The target is the putative protease YdeA from Clostridium.

Target sequence: MKKEILVFIFDGYADWESAYICSELNGAETDYIVKTISIDKEPKVSMGGFRIIPDYSVIDHPKNFEMLLLIGGYAWSEQKNNAIKPVVEHAVQNHIHSSSNL

Starting nanobody, numbered sequentially along the chain: QVQLVESGGGLVQAGGSLRLSCTASGRTLDNYNIAWFRQAPGKEREFLATVYAEGDETYYMDSVKGRFTISRDKGKNTVYLQMDSLKPEDTAVYYCTAIYSKTRDRQYWGQGTQVTVSS

In silico complex, binder last:
Amino acid sequence: MKKEILVFIFDGYADWESAYICSELNGAETDYIVKTISIDKEPKVSMGGFRIIPDYSVIDHPKNFEMLLLIGGYAWSEQKNNAIKPVVEHAVQNHIHSSSNL
Amino acid sequence: QVQLVESGGGLVQAGGSLRLSCTASGRTLDNYNIAWFRQAPGKEREFLATVYAEGDETYYMDSVKGRFTISRDKGKNTVYLQMDSLKPEDTAVYYCTAIYSKTRDRQYWGQGTQVTVSS
């Protein structure tokens, strides 16, 4: 079974900040699969205009994931992105790597 | 299918308290993660608190921690949000939402209940 990499997305997220690493990790020949997570399960629109339905919401995040990727974008703000805190705190408590400043 | 109905909103003075209820029909909430969100006019929807299906563990955002308490009454198929020490900035439409913890396929939303906190 592949290990999940969670990418936090939101309206206005910067597609390019995660694009390279996601395409490298989410391949048939890797041990990884990329999944998206957001504040809720409603569609999110990237800076590039792609409409993405999140795989997970913050109120129902998986407990077993390999890494959490935090990305920037037009609409990045402390209040808006505070919604990912439950997932970040879970990752810290369980020694799961999280990456910021992408 | 799950239908969620919020109630208990209203007008209250700053420093006051309200208890919101979220009652489900169609299915029991026993295996659902339940959360409260709010949306003030001109603002995006804000996550407030969650009660998880597993062990009824709770999580609170800093903006409401210590003032709001989420709880579940399985006998009434209802989740509550007890709101104390209310401030004018708590004025918003409050929504409950549910996701079945085992499949995570669909997120259900109520229609919302208005809370207005006067100064």

The structures and binding outcomes described here were all computed, and none was measured.

The first step was N33L in the binder's CDR1, where Asn33 hydrogen-bonded to the target's Asp60 and to the backbone of its Ile59. The variant was predicted to bind far worse than the starting design and was dropped. It could not be placed reliably on the target, probably because leucine brings a greasy side chain up against polar groups that it cannot satisfy.

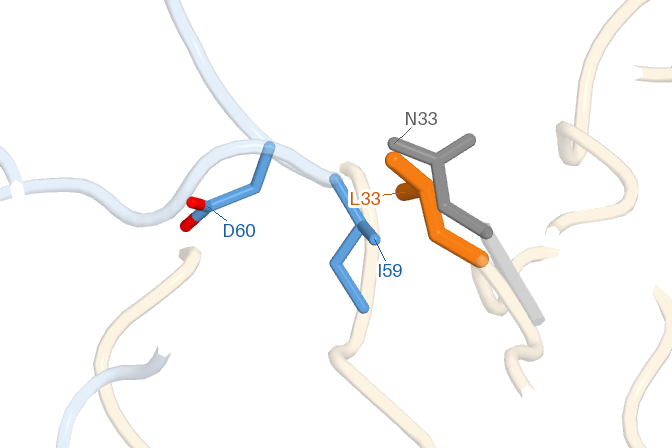
N33L beside target Ile59 and Asp60, with the old side chain in gray, the new one in orange and the target's residues in blue. In every panel, a dashed line is a polar contact in that particular model; the text follows the consensus of the predictions, so the two can differ.

The next step combined N33M with T50P in CDR2 and Y100G and S101L in CDR3. Besides the hydrogen bonds of Asn33, little contact was involved: Thr50 grazed target Ile59, and Tyr100 and Ser101 grazed target Asp60. Predicted affinity was far lower, so the starting design stood. No dependable complex emerged. Methionine may have shared leucine's problem, though proline and glycine could also have disturbed the backbone.

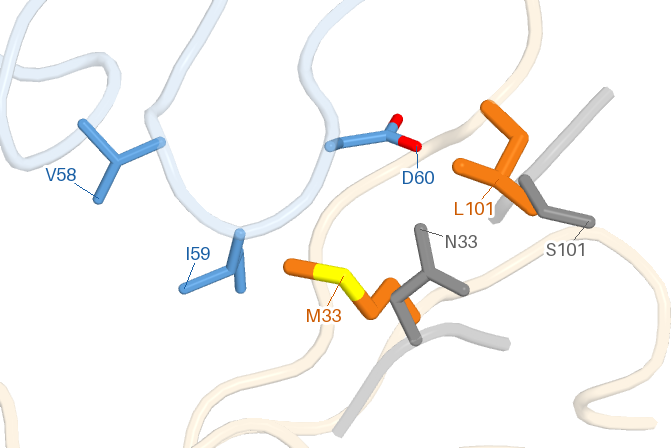
N33M and S101L, laid onto the earlier design's pose, with target Val58, Ile59 and Asp60.

R104K changed a CDR3 arginine that lay against the target's Tyr56 and Asp60, formed a salt bridge and a hydrogen bond with Asp60, and bonded through its own backbone to target Lys41. The change was computed to be favorable and gave the best design so far. Yet Lys104 gave up those contacts and sat near the like charge of target Lys35, while binder Asp105 took over the backbone bond to Lys41. The contacts do not explain the gain.

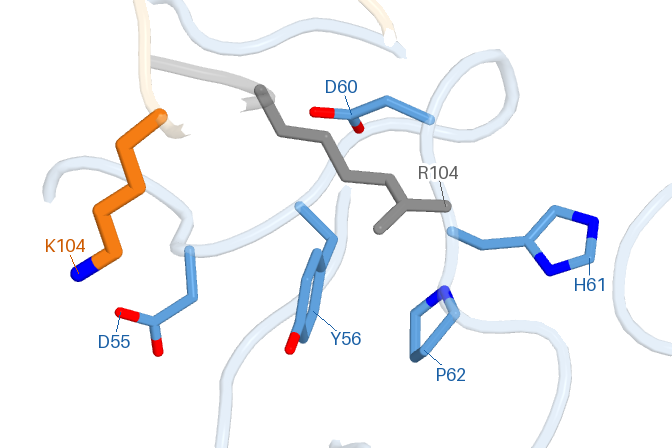
R104K with target Asp55, Tyr56, Asp60, His61 and Pro62.

On that background came Y59R in CDR2. Tyr59 rested on the target's helical residues Pro86 and Glu89 and hydrogen-bonded to the latter. Predicted affinity was essentially unchanged, and the change was not kept. Arg59 bonded instead to target His61 and His90, and the framework's Phe47 moved from target Ile39 and Pro86 to Ala83. It looked like an even trade of one set of contacts for another.

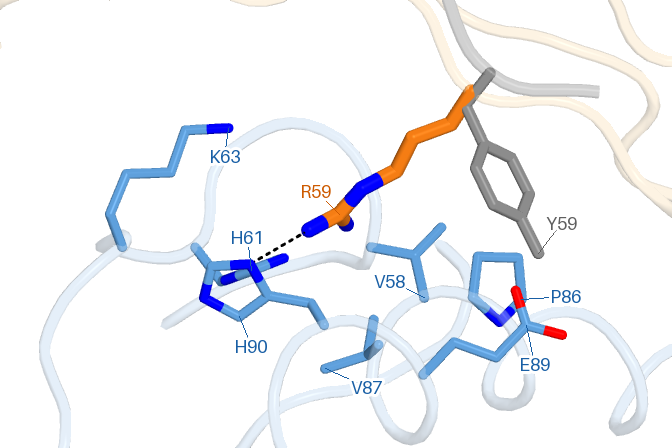
Y59R among target Val58, His61, Lys63, Pro86, Val87, Glu89 and His90.

L29F enlarged a CDR1 residue that had no lasting contact with the target. This variant was predicted to bind worse than the R104K design and was set aside. Phe29 made no lasting contact either, but others shifted, bringing binder Glu44 near the like charge of target Glu78. Any effect was presumably indirect, perhaps through the shape of CDR1.

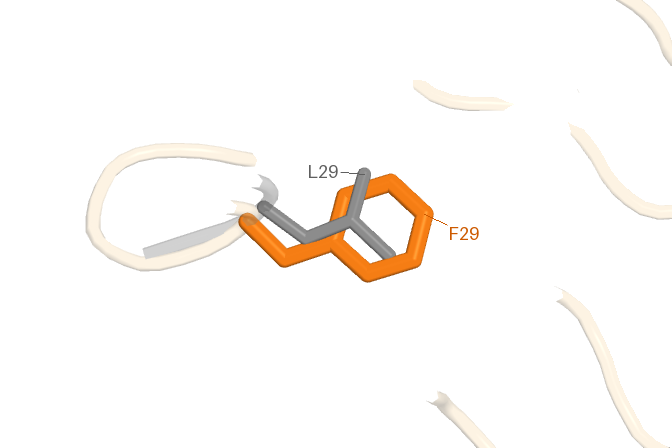
L29F, with no target residue close enough to be drawn.

N33F followed, at a point when Asn33 held a hydrogen bond to the backbone of target Ile59. The change was computed to be strongly unfavorable and was discarded. The binder had no well-defined position on the target. As with leucine, the likely trouble was a bulky nonpolar group at a tight, polar spot.

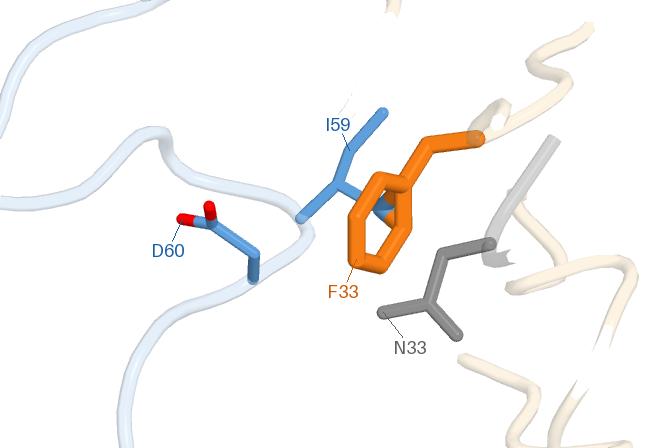
N33F beside target Ile59 and Asp60.

G55D put an acid into CDR2, where Gly55 had no regular partner on the target. Predicted affinity was lower, leaving R104K as the best design so far. Asp55 found no regular partner either, so the contacts offer no explanation. The loop may have lost glycine's flexibility with nothing in return.

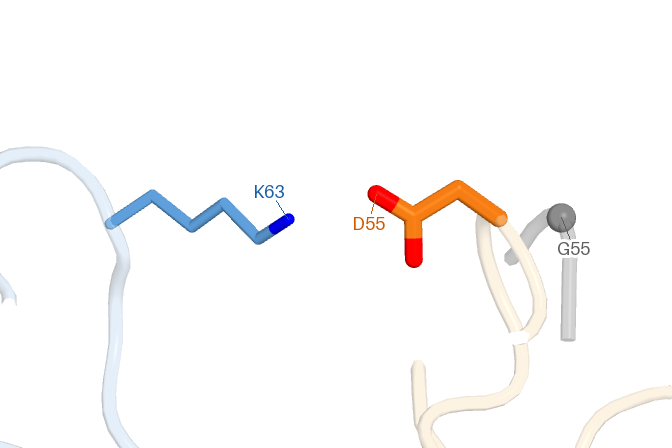
G55D near target Lys63.

One step then brought together L29F, G55D, Y59R and the reversion K104R. Binder Leu29 and Gly55 had no steady contacts, Tyr59 lay on target Pro86 and Glu89, and Lys104 was near target Lys35. The combination was predicted to bind better, and all four changes were carried forward.

Binder Asp55 now formed a salt bridge with target Lys63, Arg59 bonded to target His61 and His90, and Arg104 regained its salt bridge with target Asp60. Phe29 still stayed off the target. None of the first three changes had helped alone, which suggests that they depended on their context. Arg59 lay close to the positive Lys63, for instance, and the new acid may have eased that repulsion. No single change can be given the credit.

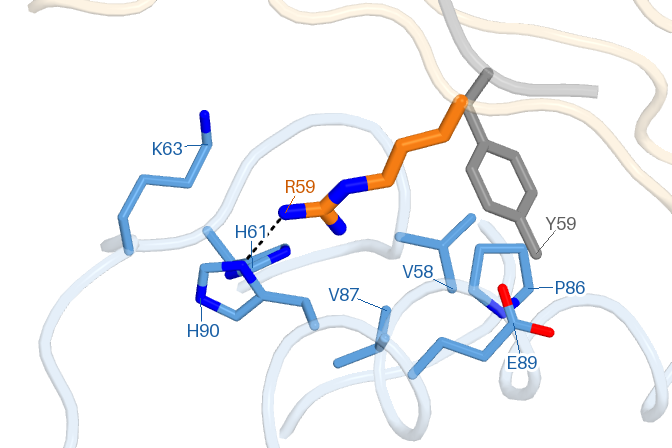
Y59R with target Val58, His61, Lys63, Pro86, Val87, Glu89 and His90.

Y52L, D55E, R59N and I99N were applied to this design. In CDR2, Tyr52 bonded to the backbone of target Val58 and lay against Ile59 and Lys63, while Asp55 and Arg59 held their new partners. In CDR3, Ile99 covered target Ile59 and Asp60. Predicted affinity fell sharply, and the set was rejected. No credible binding mode remained, perhaps because so many contacts with the same target loop were disturbed together.

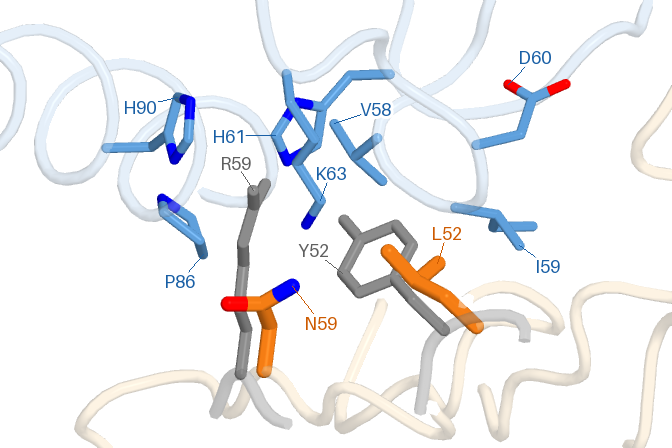
R59N and Y52L with target Val58, Ile59, Asp60, His61, Lys63, Pro86 and His90.

Q107Y replaced a CDR3 glutamine that sat against the target's Asp40 and Lys41 and hydrogen-bonded to the Lys41 backbone. The variant was predicted to bind worse and was not retained. Tyr107 still touched Lys41, reached target Ile59 and bonded to target Ser57. These contacts apparently did not make up for losing Asp40 and the backbone bond, which an amide is well suited to make.

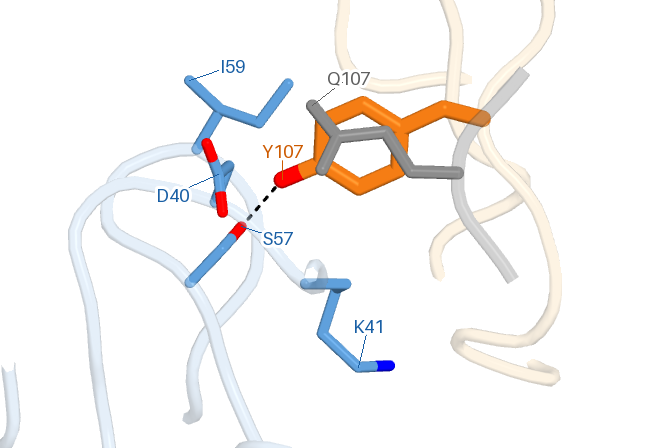
Q107Y with target Asp40, Lys41, Ser57 and Ile59.

D55L removed the binder's acid that paired with target Lys63. The change was computed to be highly unfavorable, so Asp55 stayed. Leu55 did not engage the target, binder Tyr52 lost its contact with Lys63, and a salt bridge between binder Lys65 and target Glu89 disappeared too. The aspartate, unhelpful when introduced alone, seems to have become important in a design where it reached Lys63.

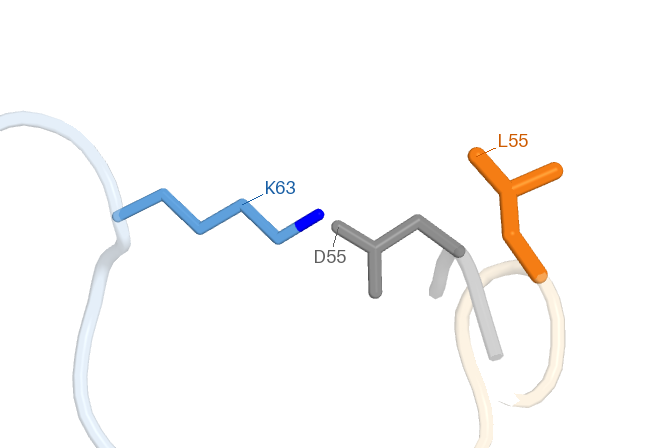
D55L near target Lys63.

With I99R, a long, charged side chain replaced the CDR3 isoleucine lying over target Ile59 and Asp60. Predicted affinity was much lower, and the best design so far was unchanged. The complex could not be modelled with confidence. Although Asp60 offered an opposite charge, arginine was probably too large for the space and ill matched to the hydrophobic Ile59.

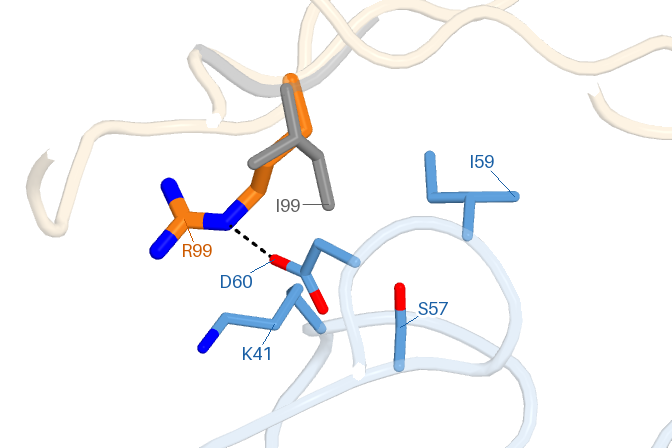
I99R with target Lys41, Ser57, Ile59 and Asp60.

Another step joined Y52S, I99L, R104Y and D105E. Binder Tyr52, Ile99 and Arg104 all gripped the target loop running from Tyr56 to Lys63, whereas Asp105 had no steady contact. This variant was predicted to bind far worse and went no further. Ser52 and Glu105 stayed off the target, Leu99 traded target Ile59 for Lys41, and Tyr104 only brushed target Lys41 and Ile53. Binder Asn33 also lost its hydrogen bonds, suggesting a general loosening that cannot be pinned on one change.

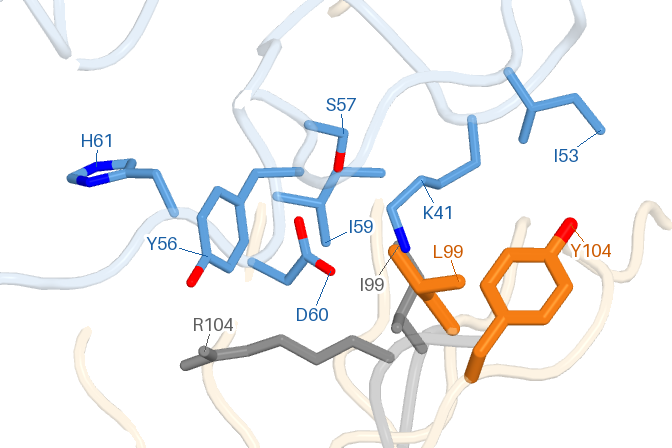
R104Y and I99L with target Lys41, Ile53, Tyr56, Ser57, Ile59, Asp60 and His61.

E57L, R59K, I99Y and S101N came next. Binder Glu57 formed a salt bridge with target Lys63, Arg59 bonded to the target's His61 and His90, Ile99 covered its Ile59 and Asp60, and Ser101 just reached Asp60. The set was computed to be very unfavorable and was dropped. With no trustworthy complex to inspect, the lost charge at 57 and the added bulk at 99 were only plausible suspects.

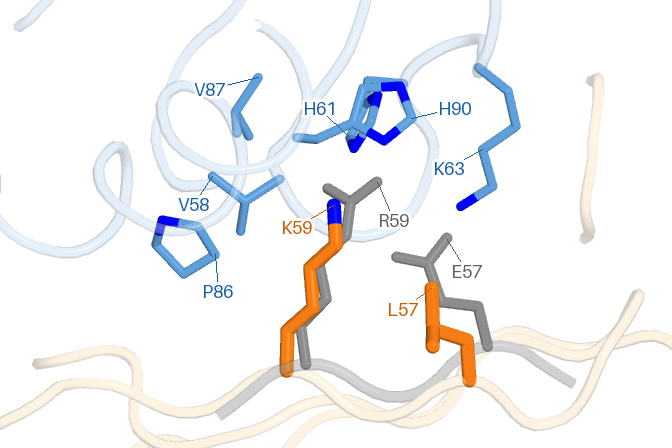
R59K and E57L with target Val58, His61, Lys63, Pro86, Val87 and His90.

N33S shortened the CDR1 asparagine, which in this design bonded to both target Asp60 and the backbone of target Ile59. Predicted affinity was higher, making this the best design so far. Ser33 kept a hydrogen bond to Asp60 and nestled against it. Binder Thr50 picked up the bond to the Ile59 backbone, Phe37 gained contact with Ile59, and Tyr52 with Asp60. A smaller polar residue probably let the target loop settle closer, which also fits the poor showing of leucine and phenylalanine here.

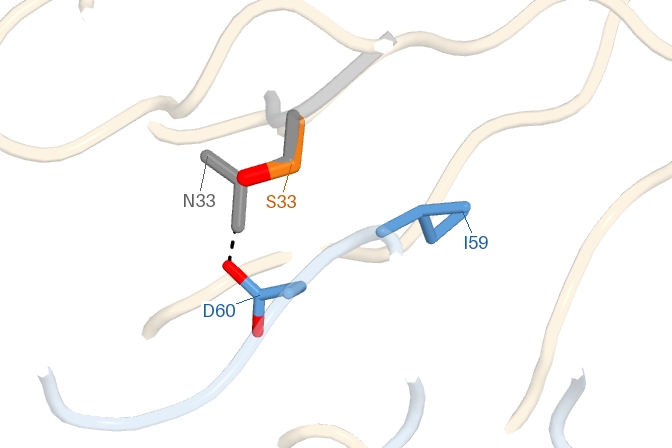
N33S beside target Ile59 and Asp60.

R104Y was then tried alone on the Ser33 design. Arg104 lay along target Tyr56, Asp60, His61 and Pro62, with its salt bridge to Asp60 and its backbone bond to target Lys41. The variant was predicted to bind worse, and arginine was retained. Tyr104 preserved everything but the salt bridge, pointing to the lost charge as the cost. Lysine had done well earlier without that bridge, however, so a positive side chain may matter more than the particular pairing.

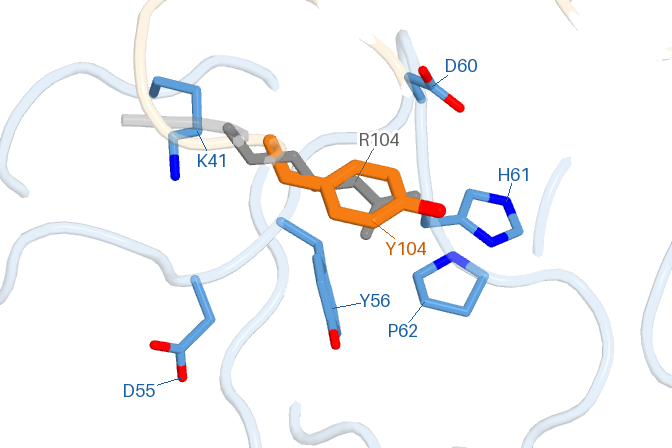
R104Y with target Lys41, Asp55, Tyr56, Asp60, His61 and Pro62.

Y52D, I99T, S101F and Q107I were made together. Binder Tyr52 by now lay across target Ile59, Asp60, His61 and Lys63, bonding to His61 and the Val58 backbone. Ile99 touched target Lys41, Ile59 and Asp60, Ser101 bonded to Asp60, and Gln107 held target Asp40 and Lys41. Predicted affinity dropped steeply, and none of the changes was kept. No convincing arrangement was found. Placing an acid near Asp60 while removing hydrogen-bonding groups could account for that, though the effects were not separable.

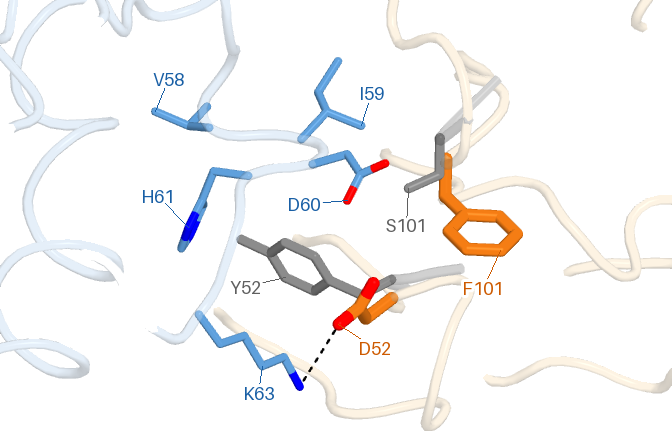
Y52D and S101F with target Val58, Ile59, Asp60, His61 and Lys63.

I99N, on its own, put a polar residue of similar size where Ile99 touched target Lys41, Ile59 and Asp60. It was computed to be unfavorable, so isoleucine remained. Asn99 bonded to target Ser57 and still touched Lys41 and Ile59, but it left Asp60, and binder Phe47 and Thr50 no longer packed against Ile59. The new hydrogen bond was probably poor compensation for a looser hydrophobic cluster.

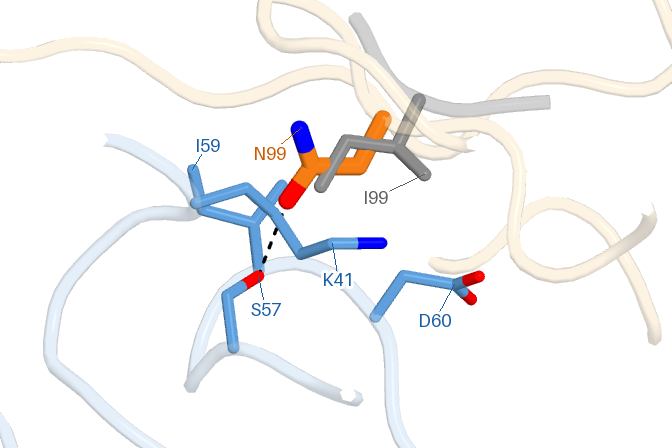
I99N with target Lys41, Ser57, Ile59 and Asp60.

Q107R exchanged the glutamine that lay against target Asp40 and Lys41 and bonded to the Lys41 backbone. The variant was predicted to bind far worse and was not adopted. Arg107 gained a salt bridge with target Glu42 but, like tyrosine, lost Asp40 and the backbone bond. Binder Phe47, Thr50 and Tyr52 all lost their packing on target Ile59, suggesting that the longer side chain shifted the binder off its central contact.

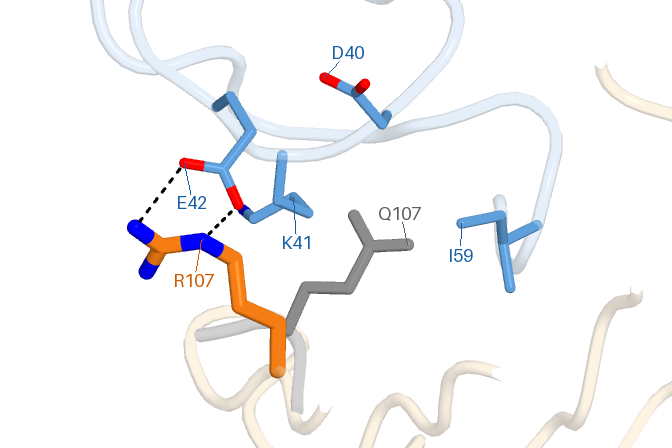
Q107R with target Asp40, Lys41, Glu42 and Ile59.

The best design overall carried L29F, N33S, G55D and Y59R, with position 104 back at its original arginine. It was predicted to bind far better than the starting nanobody, with a confidently modelled interface.

Final sequence: QVQLVESGGGLVQAGGSLRLSCTASGRTFDNYSIAWFRQAPGKEREFLATVYAEDDETRYMDSVKGRFTISRDKGKNTVYLQMDSLKPEDTAVYYCTAIYSKTRDRQYWGQGTQVTVSS

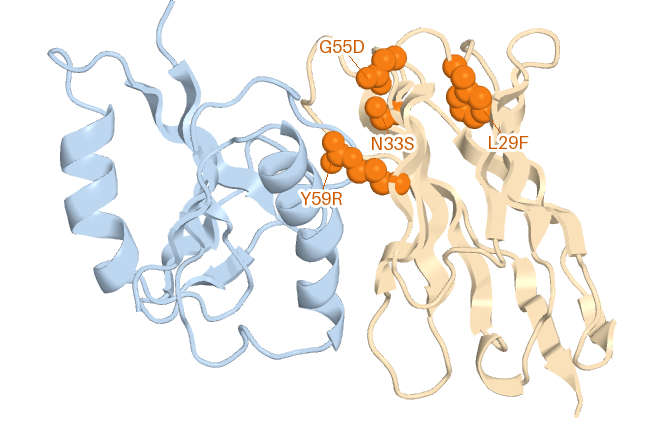
The whole final complex, with the target in pale blue, the binder in pale orange and the side chains that differ from the start as orange spheres.

Taken together, the predictions favored a binder that closed around the target's Ile59 and Asp60. Ile59 was enclosed by binder Ala35, Phe37, Phe47, Thr50, Tyr52 and Ile99, and a compact hydrophobic residue suited position 99. Asp60 was met by a small hydrogen-bonding residue at 33, preferably serine, by Ser101, and by a positive side chain at 104. Glutamine at 107 suited the target's Asp40 and the backbone of its Lys41. In CDR2, acids at 55 and 57 paired with target Lys63 while Arg59 reached target His61 and His90, although Asp55 and Arg59 were favored only as part of a combination that included Phe29.

The predictions disfavored bulky nonpolar residues at binder position 33, arginine or asparagine at 99, tyrosine at 104, larger side chains at 107, and a hydrophobic replacement for Asp55 once it was paired. They also disfavored replacing several established contacts at once, and a new hydrogen bond or salt bridge did not pay when the packing around target Ile59 loosened with it.